# Reading a minibinder interface on a flavin reductase

The target was a flavin reductase from Thermoprotei, possibly a single domain of the full protein.

Target sequence: MELADIFRDVMRRYPTGVTVVTSYLEGAPSGLTVNSFTSISIKPPTIGVFITTGSTGYRAIRSTGLYAVNILKHDQDWIAKRFSLDPPGKRFIDLRWFRSRVLGLPVISDSLAYIEAKVVSEIDIADHTLFVGEVVSAEILNDAEPLVYHMRTYKKV

The binder was a 77-residue miniprotein built from strands and helices.

Starting sequence: QNYYYSYDIFGYNYVTPEALVEAIYGFNGDDDEELYERAEELVEEKLSQEDEYEDGEYIISQARLDEIAEEVEEELR

In silico complex, binder last:
């Protein structure tokens, strides 16, 4: 068994939340499903997201210097699938979304919460780019249970 | 949902050609036989060229997936 195979199997056992990271690409809303999201610091409020280099999400964040993190709730696995598999230009079709309060970024309606950030650093690591963002606003939209990803399956708590 | 689809913590997706075609063109079935057949052939051709394959699924980076989806729509326009 190659190291890559066992490494994938090990990481499948690590449960994560599920997010959609949103921004704009050429004036249109852009979004990408991400479970490699973390908080970094409270003072100043800082987050990080690891985005596949060269993806449309990467291009959108680089072009605007801005992103929002939309934390998904337990019944939004269909959104997670759409923002991963569907063509980038079709992801927002027939989806309810609104512009965030401070930066005007796409926010997925009825998500659990969202965070708006300005990119303060980007670091290329292997086939991903870490976008470090300073948080400028955050809001809780729902009091529901989160969406969880574990063992290649979307679950609820 | 009958899609064979998952998301990996490293931004890789596990897809079948059928799941990707259905993601691109949706579930609306009546207008579909010739387009879906052409799309499935094109998608599998692109996936088989570069991407790893495991247990009936291709393992594909998000960047390559985005590229394939855009290319297929453009070529079959």
């Amino acid at each position: 068994m190659e190291l890559a195979d066992i490494f994938r199997d090990v990481m499948r056992r690590y449960p994560t939340g599920v997010t959609v990271v949103t921004s704009y690409l050429e004036g249109a809303p852009s979004g990408l499903t991400v479970n490699s999201f973390t908080s970094i610091s409270i003072k100043p409020p800082t987050i990080g997201v690891f985005i596949t280099t060269g993806s449309t999400g990467y291009r959108a964040i680089r072009s605007t210097g801005l992103y929002a993190v939309n934390i998904l709730k337990h019944d939004q696995d269909w959104i997670a699938k759409r923002f991963s598999l569907d063509p980038p230009g079709k992801r927002f079709i027939d989806l309810r979304w609104f512009r965030s309060r401070v930066l005007g970024l796409p926010v997925i309606s009825d998500s659990l919460a969202y965070i708006e950030a300005k990119v303060v650093s980007e670091i290329d690591i292997a086939d991903h780019t870490l976008f470090v963002g300073e948080v400028v606003s955050a809001e809780i939209l729902n009091d529901a249970e989160p969406l969880v990803y574990h063992m290649r399956t979307y679950k609820k708590v | 949902q009958n899609y064979y689809y998952s998301y990996d913590i490293f931004g890789y997706n596990y897809v079948t050609p059928e799941a990707l075609v259905e993601a691109i063109y949706g579930f609306n079935g009546d207008d579909d036989e010739e387009l879906y057949e052409r799309a499935e052939e094109l998608v599998e051709e692109k996936l088989s060229q570069e991407d790893e394959y495991e247990d009936g699924e291709y393992i594909i980076s998000q960047a390559r997936l985005d590229e394939i989806a855009e290319e297929v729509e453009e070529e079959l326009r």

The site on the target included a helix bearing Phe7, Arg8, Met11 and Arg12, a stretch from Thr52 to Arg59, and a segment from Lys81 to Arg91 that presented nonpolar Leu85, Pro87 and Pro88. Target Thr33, Asn35, Asp127, His128, Tyr149 and Arg152 also took part.

Whether binding rose or fell was a computational prediction, as was every structure, and none of it was checked by measurement. Each mutant was made from, and compared with, the best design up to that point, called the template. All substitutions were in the binder.

## 1. p.Glu57Asp

Binder Glu57, in strand 4, formed a salt bridge with target Arg152. Shortening it to aspartate was predicted to leave binding about the same, so the starting design remained the template. Asp57 kept the bridge, suggesting that the flexible arginine could accommodate either length of acid.

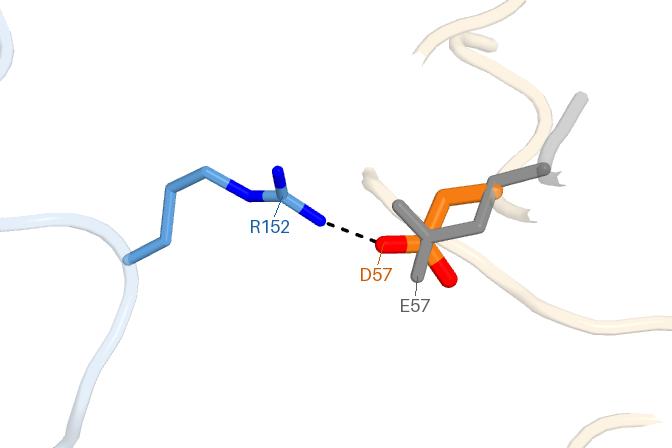
The p.Glu57Asp substitution beside target Arg152, with the old side chain in gray, the new one in orange and the target in blue. Each close-up shows one of several predicted models, with close polar atoms joined by dashes; the description keeps to bonds found in a majority of the models.

## 2. p.Ser6Pro

In strand 1, binder Ser6 lay against target Arg152 and hydrogen-bonded to it. Proline made no appreciable difference to predicted binding and was not kept. Lacking a hydroxyl, it lost the hydrogen bond but touched both Arg152 and Thr153 of the target, while binder Tyr5 lost contact with target Leu85. These gains and losses may have cancelled.

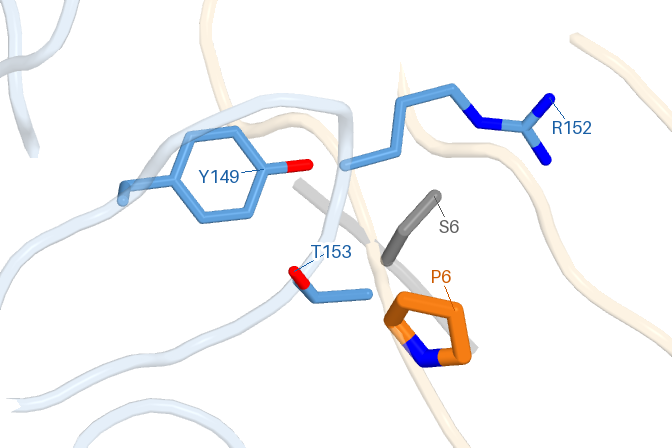
The p.Ser6Pro substitution with target Tyr149, Arg152 and Thr153.

## 3. p.Glu73Asp

Binder Glu73, in helix 3, touched target Pro87 and formed a salt bridge with target Lys90. Predicted binding held steady with aspartate, and the template stayed. The shorter acid no longer reached the proline but still paired with the lysine, so the proline contact seemed dispensable at this position.

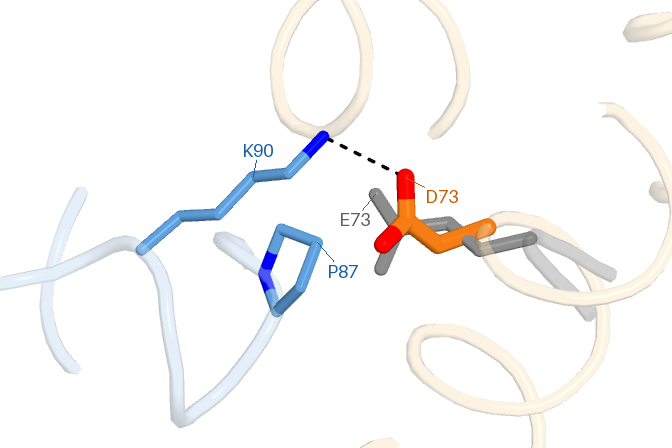
The p.Glu73Asp substitution near target Pro87 and Lys90.

## 4. p.Tyr7Phe

Binder Tyr7, in strand 1, rested against target Thr33, Val34 and Asn35, and its backbone hydrogen-bonded to target Tyr149. Removing the hydroxyl was predicted to be neutral, and the substitution was not adopted. Phenylalanine kept the backbone bond and contacted target Thr33, Asn35, Tyr149 and Tyr154. The ring and backbone probably did most of the work.

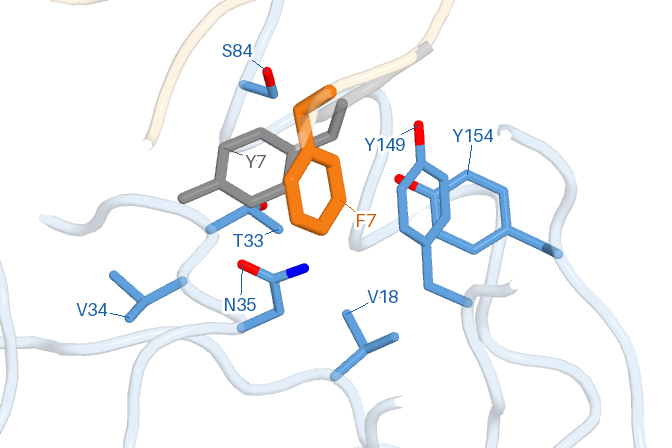
The p.Tyr7Phe substitution among target residues including Thr33, Asn35, Tyr149 and Tyr154.

## 5. p.Val15Trp

Binder Val15, in strand 2, only grazed target Leu85. Tryptophan was predicted to diminish binding, so valine stayed. The mutant could not be placed reliably on the target, leaving its contacts unknown. One plausible explanation was that the large indole ring did not fit a space suited to compact, strand-favoring valine.

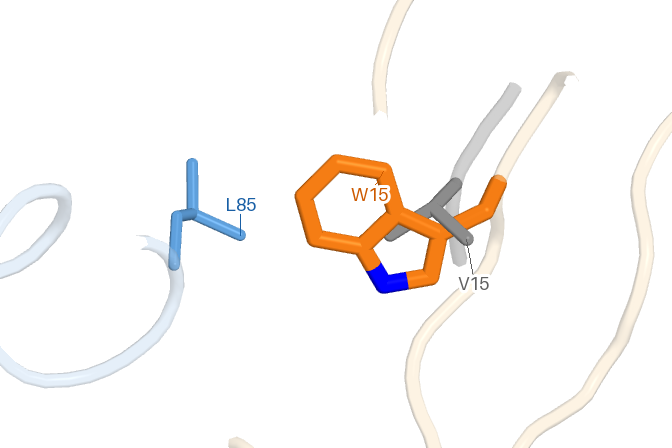
The p.Val15Trp site beside target Leu85.

## 6. p.Asp66Ala

From helix 3, binder Asp66 hydrogen-bonded to the backbone and side chain of target Thr56, touched target Pro88 and formed a salt bridge with target Arg91. Alanine was predicted to diminish binding severely and was discarded. No dependable model of this complex emerged. A methyl group can neither accept hydrogen bonds nor pair with arginine, so loss of the carboxylate's network was the likely cause.

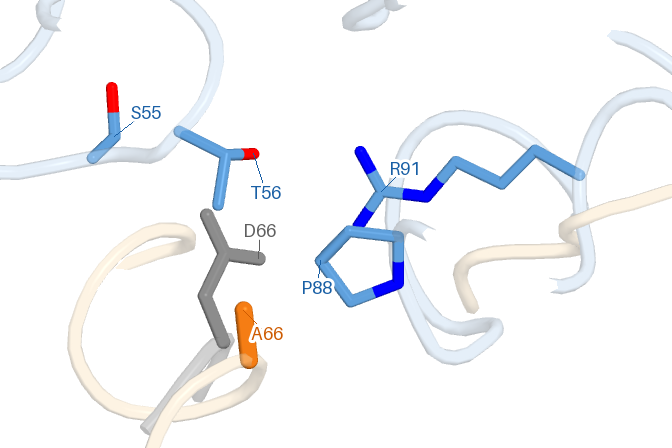
The p.Asp66Ala mutant laid onto the template's pose, with target Ser55, Thr56, Pro88 and Arg91.

## 7. p.Leu20Lys

Binder Leu20, in helix 1, made only glancing contact with target Leu85. With lysine, computed binding was much the same, and the template was unchanged. Lys20 hydrogen-bonded to the backbone of that target leucine, but binder Asp66 lost its bond to the backbone of target Thr56. One polar contact may simply have been traded for another.

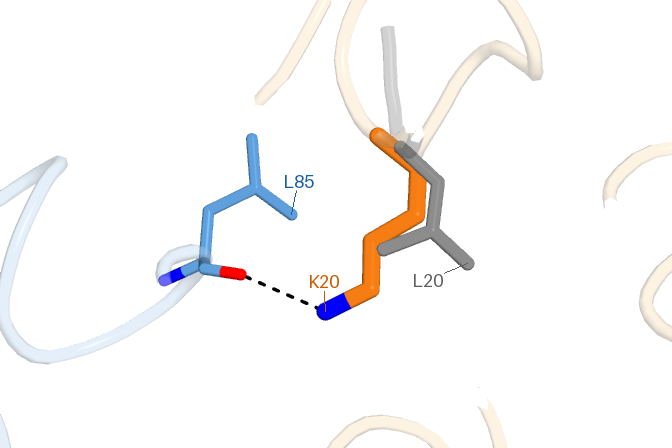
The p.Leu20Lys substitution next to target Leu85.

## 8. p.Gln62Leu

Binder Gln62, in helix 3, nestled among target Leu32, Thr52 and Ser84 and hydrogen-bonded to the serine's backbone. The leucine mutant was predicted to diminish binding and was set aside. Its placement was too uncertain to interpret. Leucine has similar bulk but branches earlier and lacks an amide, so both fit and hydrogen bonding could have suffered.

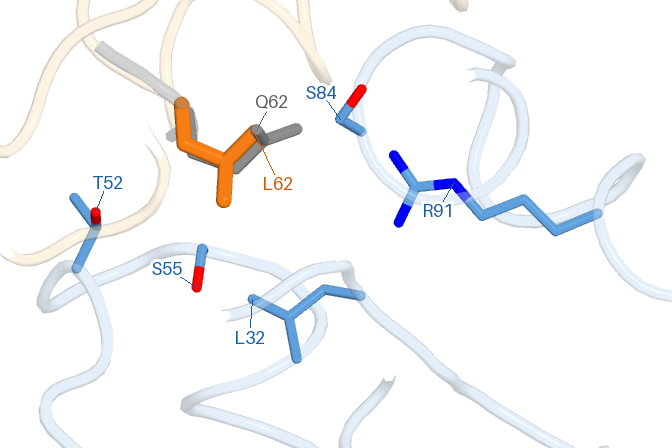
The p.Gln62Leu site with target Leu32, Thr52, Ser55, Ser84 and Arg91.

## 9. p.Gln1Met

At the binder's amino terminus, Gln1 brushed target Asp77, Trp78 and Lys81. Methionine was predicted neither to boost nor to diminish binding and was not retained. It made no lasting contact with the target, as might be expected of a chain end at the margin of an interface.

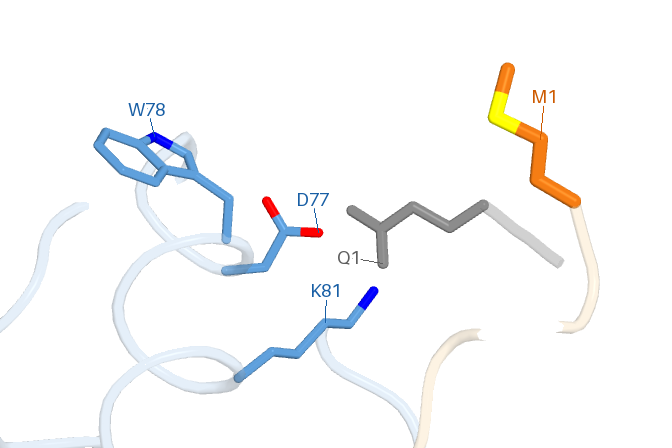
The p.Gln1Met substitution near target Asp77, Trp78 and Lys81.

## 10. p.Ile9Phe

Binder Ile9, in the loop after strand 1, contacted target Met11 and Asn35. Phenylalanine left predicted binding essentially level, so isoleucine stayed. The ring kept target Met11 and exchanged target Asn35 for target Tyr14 and Thr16. This patch apparently accepted either hydrophobic shape.

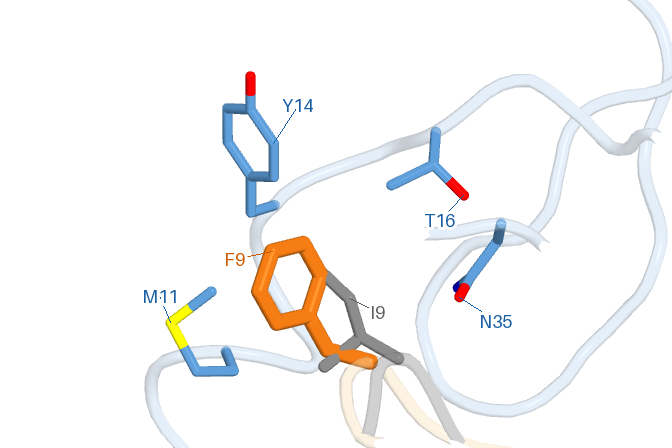
The p.Ile9Phe substitution with target Met11, Tyr14, Thr16 and Asn35.

## 11. p.Glu57Ala

This substitution removed the acid through which binder Glu57 paired with target Arg152. Predicted binding hardly moved, and the template stayed. Ala57 had no persistent target contact, so the salt bridge seemed to contribute little. Ion pairs can be worth less than they appear, because both partners give up favorable interactions with water to form them.

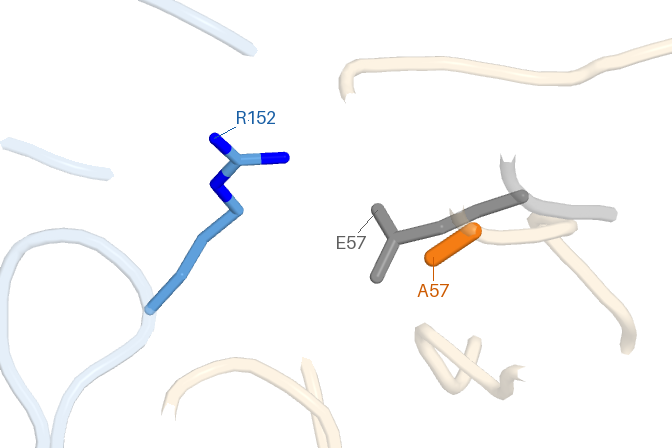
The p.Glu57Ala substitution beside target Arg152.

## 12. p.Ala69Leu

Binder Ala69, in helix 3, sat against target Pro87. Leucine produced no clear change in predicted binding and was not carried forward. It reached both Pro87 and Pro88 of the target, and binder Glu70 gained a salt bridge with target Arg59. There appeared to be room for a larger residue, but little reward for extra nonpolar surface.

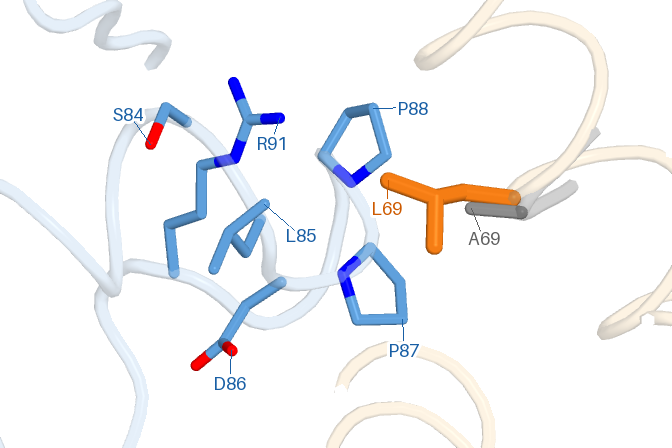
The p.Ala69Leu substitution along target Ser84 to Pro88, with target Arg91.

## 13. p.Ala69Asn

The same binder alanine, resting on target Pro87, was next replaced with asparagine. This was predicted to boost binding, and the mutant became the template. Asn69 kept the proline contact and hydrogen-bonded to the backbone of target Leu85. Elsewhere, binder Phe27 and Asn28 engaged target Lys90, and binder Gln62 reached target Ser55. Since similarly sized leucine had been neutral, the amide's hydrogen bond was a likelier explanation than bulk, perhaps helped by those other contacts.

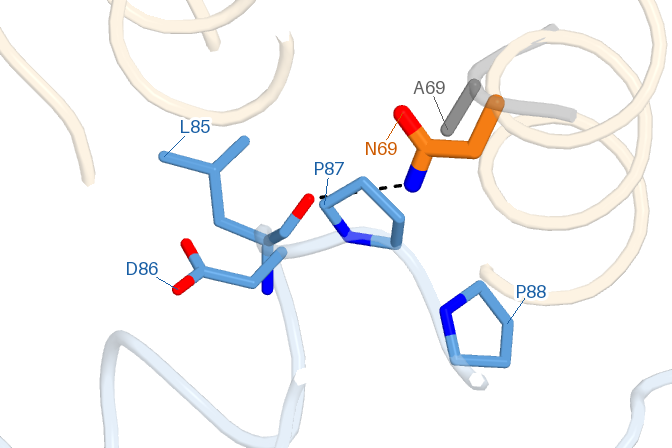
The p.Ala69Asn substitution with target Leu85, Asp86, Pro87 and Pro88.

## 14. p.Glu54Val

Binder Glu54, in strand 3, had only a marginal contact with target Arg12. Valine was predicted to boost binding and joined Asn69 in the template. Val54 had no stable partner on the target, although binder Tyr7 gained a hydrogen bond to target Asn35. The local contacts did not explain the gain. Valine's preference for strands might have steadied the binder's sheet.

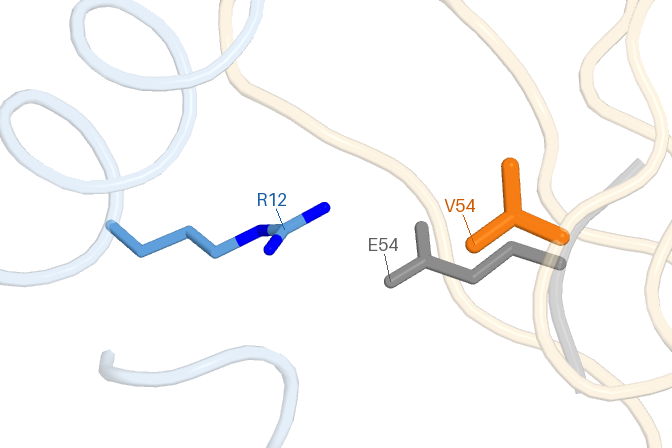
The p.Glu54Val substitution near target Arg12.

## 15. p.Ser61Asn

Binder Ser61, in strand 4 just before helix 3, made no sustained contact with the target. Asparagine was predicted to diminish binding sharply, so serine stayed. Asn61 touched target Thr52, but binder Tyr5 lost its hydrogen bond to target Ser84, and binder Ser6 and Ile9 lost packing against target Arg152 and Asn35, respectively. The larger side chain may have acted as a wedge, shifting other parts of the interface.

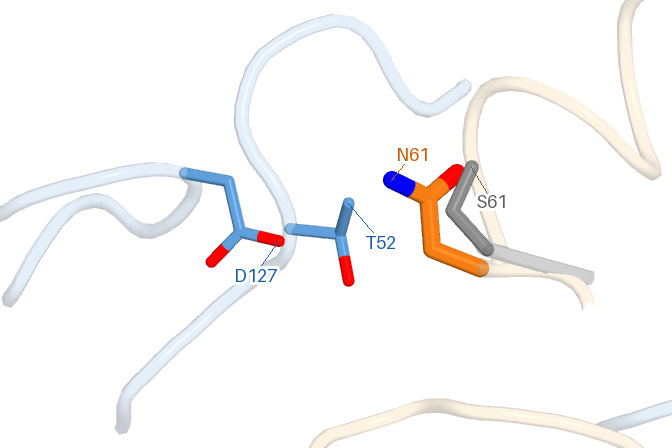
The p.Ser61Asn substitution with target Thr52 and Asp127.

## 16. p.Phe27Tyr

In the template, binder loop residue Phe27 lay against target Asp86 and Lys90. Adding a hydroxyl was predicted to boost binding, and Tyr27 was carried forward with Val54 and Asn69. The tyrosine only skimmed target Asp86, so direct contacts did not account for the improvement. A more polar ring may have suited this charged neighborhood.

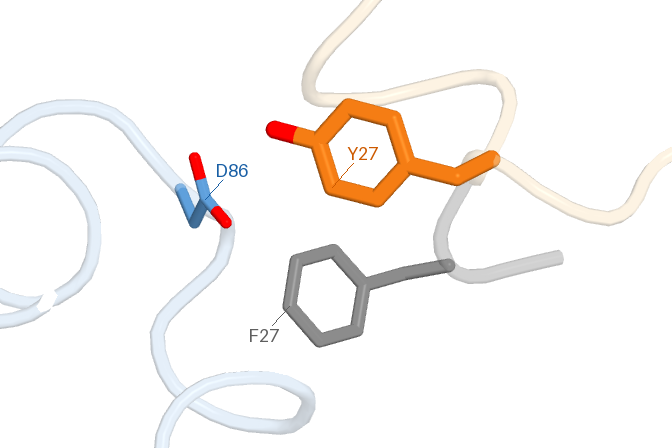
The p.Phe27Tyr substitution beside target Asp86, with the old binder laid onto the new pose.

## 17. p.Tyr14Trp

Binder Tyr14, in strand 2, hydrogen-bonded to target Arg12 and leaned on target Arg152. Tryptophan was predicted to diminish binding and was not kept. It preserved the contact with target Arg152 but not the hydrogen bond. Binder Ile9 also parted from target Asn35 and Ser36, and binder Val15 from target Leu85. Both the missing hydroxyl and the wider ring could have contributed.

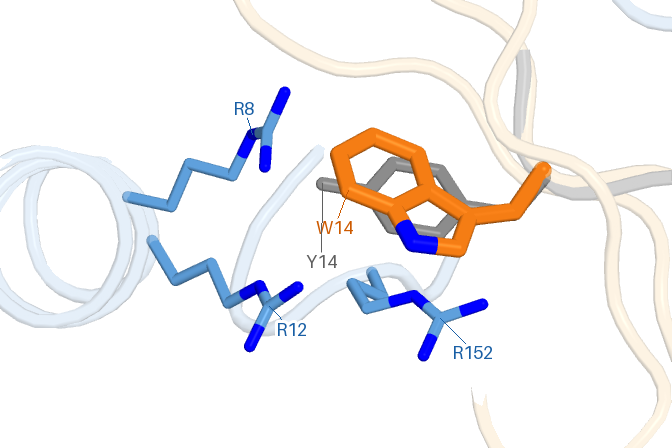
The p.Tyr14Trp substitution among target Arg8, Arg12 and Arg152.

## 18. p.Asn13Leu

Binder Asn13, also in strand 2, lightly touched target Ser84. Replacing it with leucine was predicted to diminish binding greatly, and the template stood. Leu13 pressed against that serine, which lost its hydrogen bond to binder Tyr5. Binder Ala63 gained contact with target Ser55, but binder Tyr7 and Val15 lost packing against target Tyr149 and Leu85, respectively. A nonpolar group here probably disturbed the arrangement around the serine.

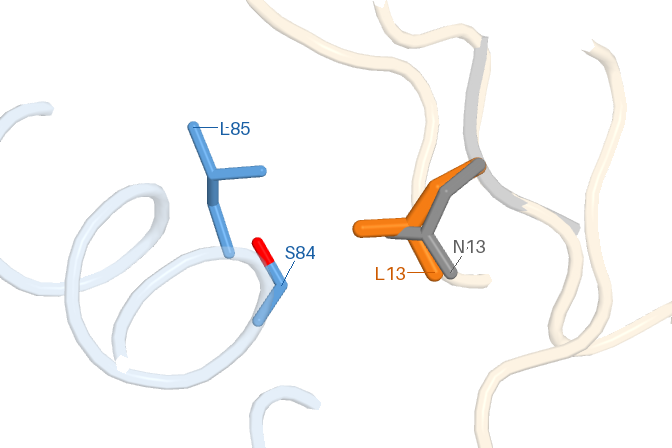
The p.Asn13Leu substitution next to target Ser84 and Leu85.

## 19. p.Phe10Asp

Binder loop residue Phe10 covered target Phe7 and Met11, while its backbone hydrogen-bonded to target His128. Aspartate was predicted to diminish binding steeply and was rejected. The backbone bond survived, but the hydrophobic contacts vanished. Binder Tyr5 also lost its hold on target Ser84 and Leu85, and binder Ser6 its hydrogen bond to target Arg152. A small, charged group was presumably a poor match for this greasy patch.

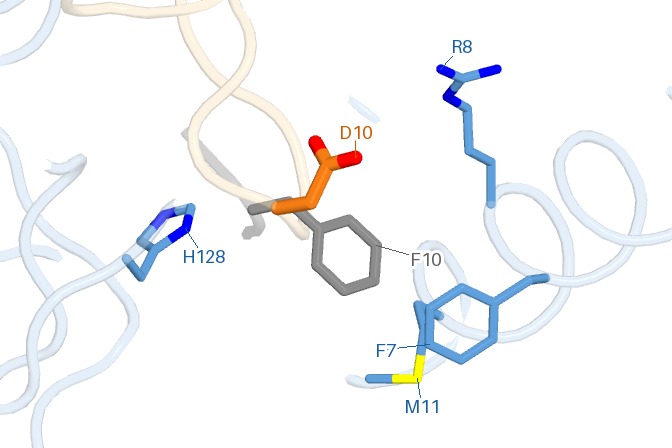
The p.Phe10Asp substitution with target Phe7, Arg8, Met11 and His128.

## The final design

The best design overall was p.Phe27Tyr/p.Glu54Val/p.Ala69Asn, reached with mutant 16. Together, these substitutions were predicted to boost binding greatly over the starting design, and the interface was modelled with confidence.

Final sequence: QNYYYSYDIFGYNYVTPEALVEAIYGYNGDDDEELYERAEELVEEKLSQEDEYVDGEYIISQARLDEINEEVEEELR

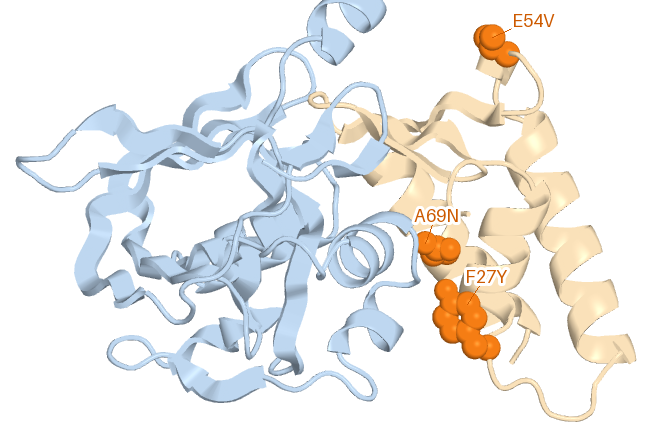
The final complex, with the target in pale blue, the binder in pale orange and the side chains of binder Tyr27, Val54 and Asn69 as orange spheres.

## What this target wanted from a binder

The predictions favored polar side chains on binder helix 3 that could reach the target's backbone. These were aspartate at position 66 for target Thr56 (with a salt bridge to target Arg91), glutamine at 62 for target Ser84, and asparagine at 69 for target Leu85. They also favored a hydrophobic ring at binder position 10 over target Phe7 and Met11, and tyrosine at binder position 14 between target Arg12 and Arg152. Binder Val54 and Tyr27 were preferred for reasons their contacts left unclear.

Other binder positions were more permissive. Position 7 accepted tyrosine or phenylalanine, position 9 isoleucine or phenylalanine, and position 73 either acid, while the salt bridge from position 57 was dispensable.

The predictions disfavored nonpolar replacements at binder positions 62 and 66 and an acid at 10. They also disfavored tryptophan at 14 or 15, leucine at 13 and asparagine at 61. Binder Asn13, Val15 and Ser61 made little or no contact with the target, yet the bulkier or greasier replacements tried there all diminished predicted binding, so sparse contact was a poor guide to where a side chain could be changed.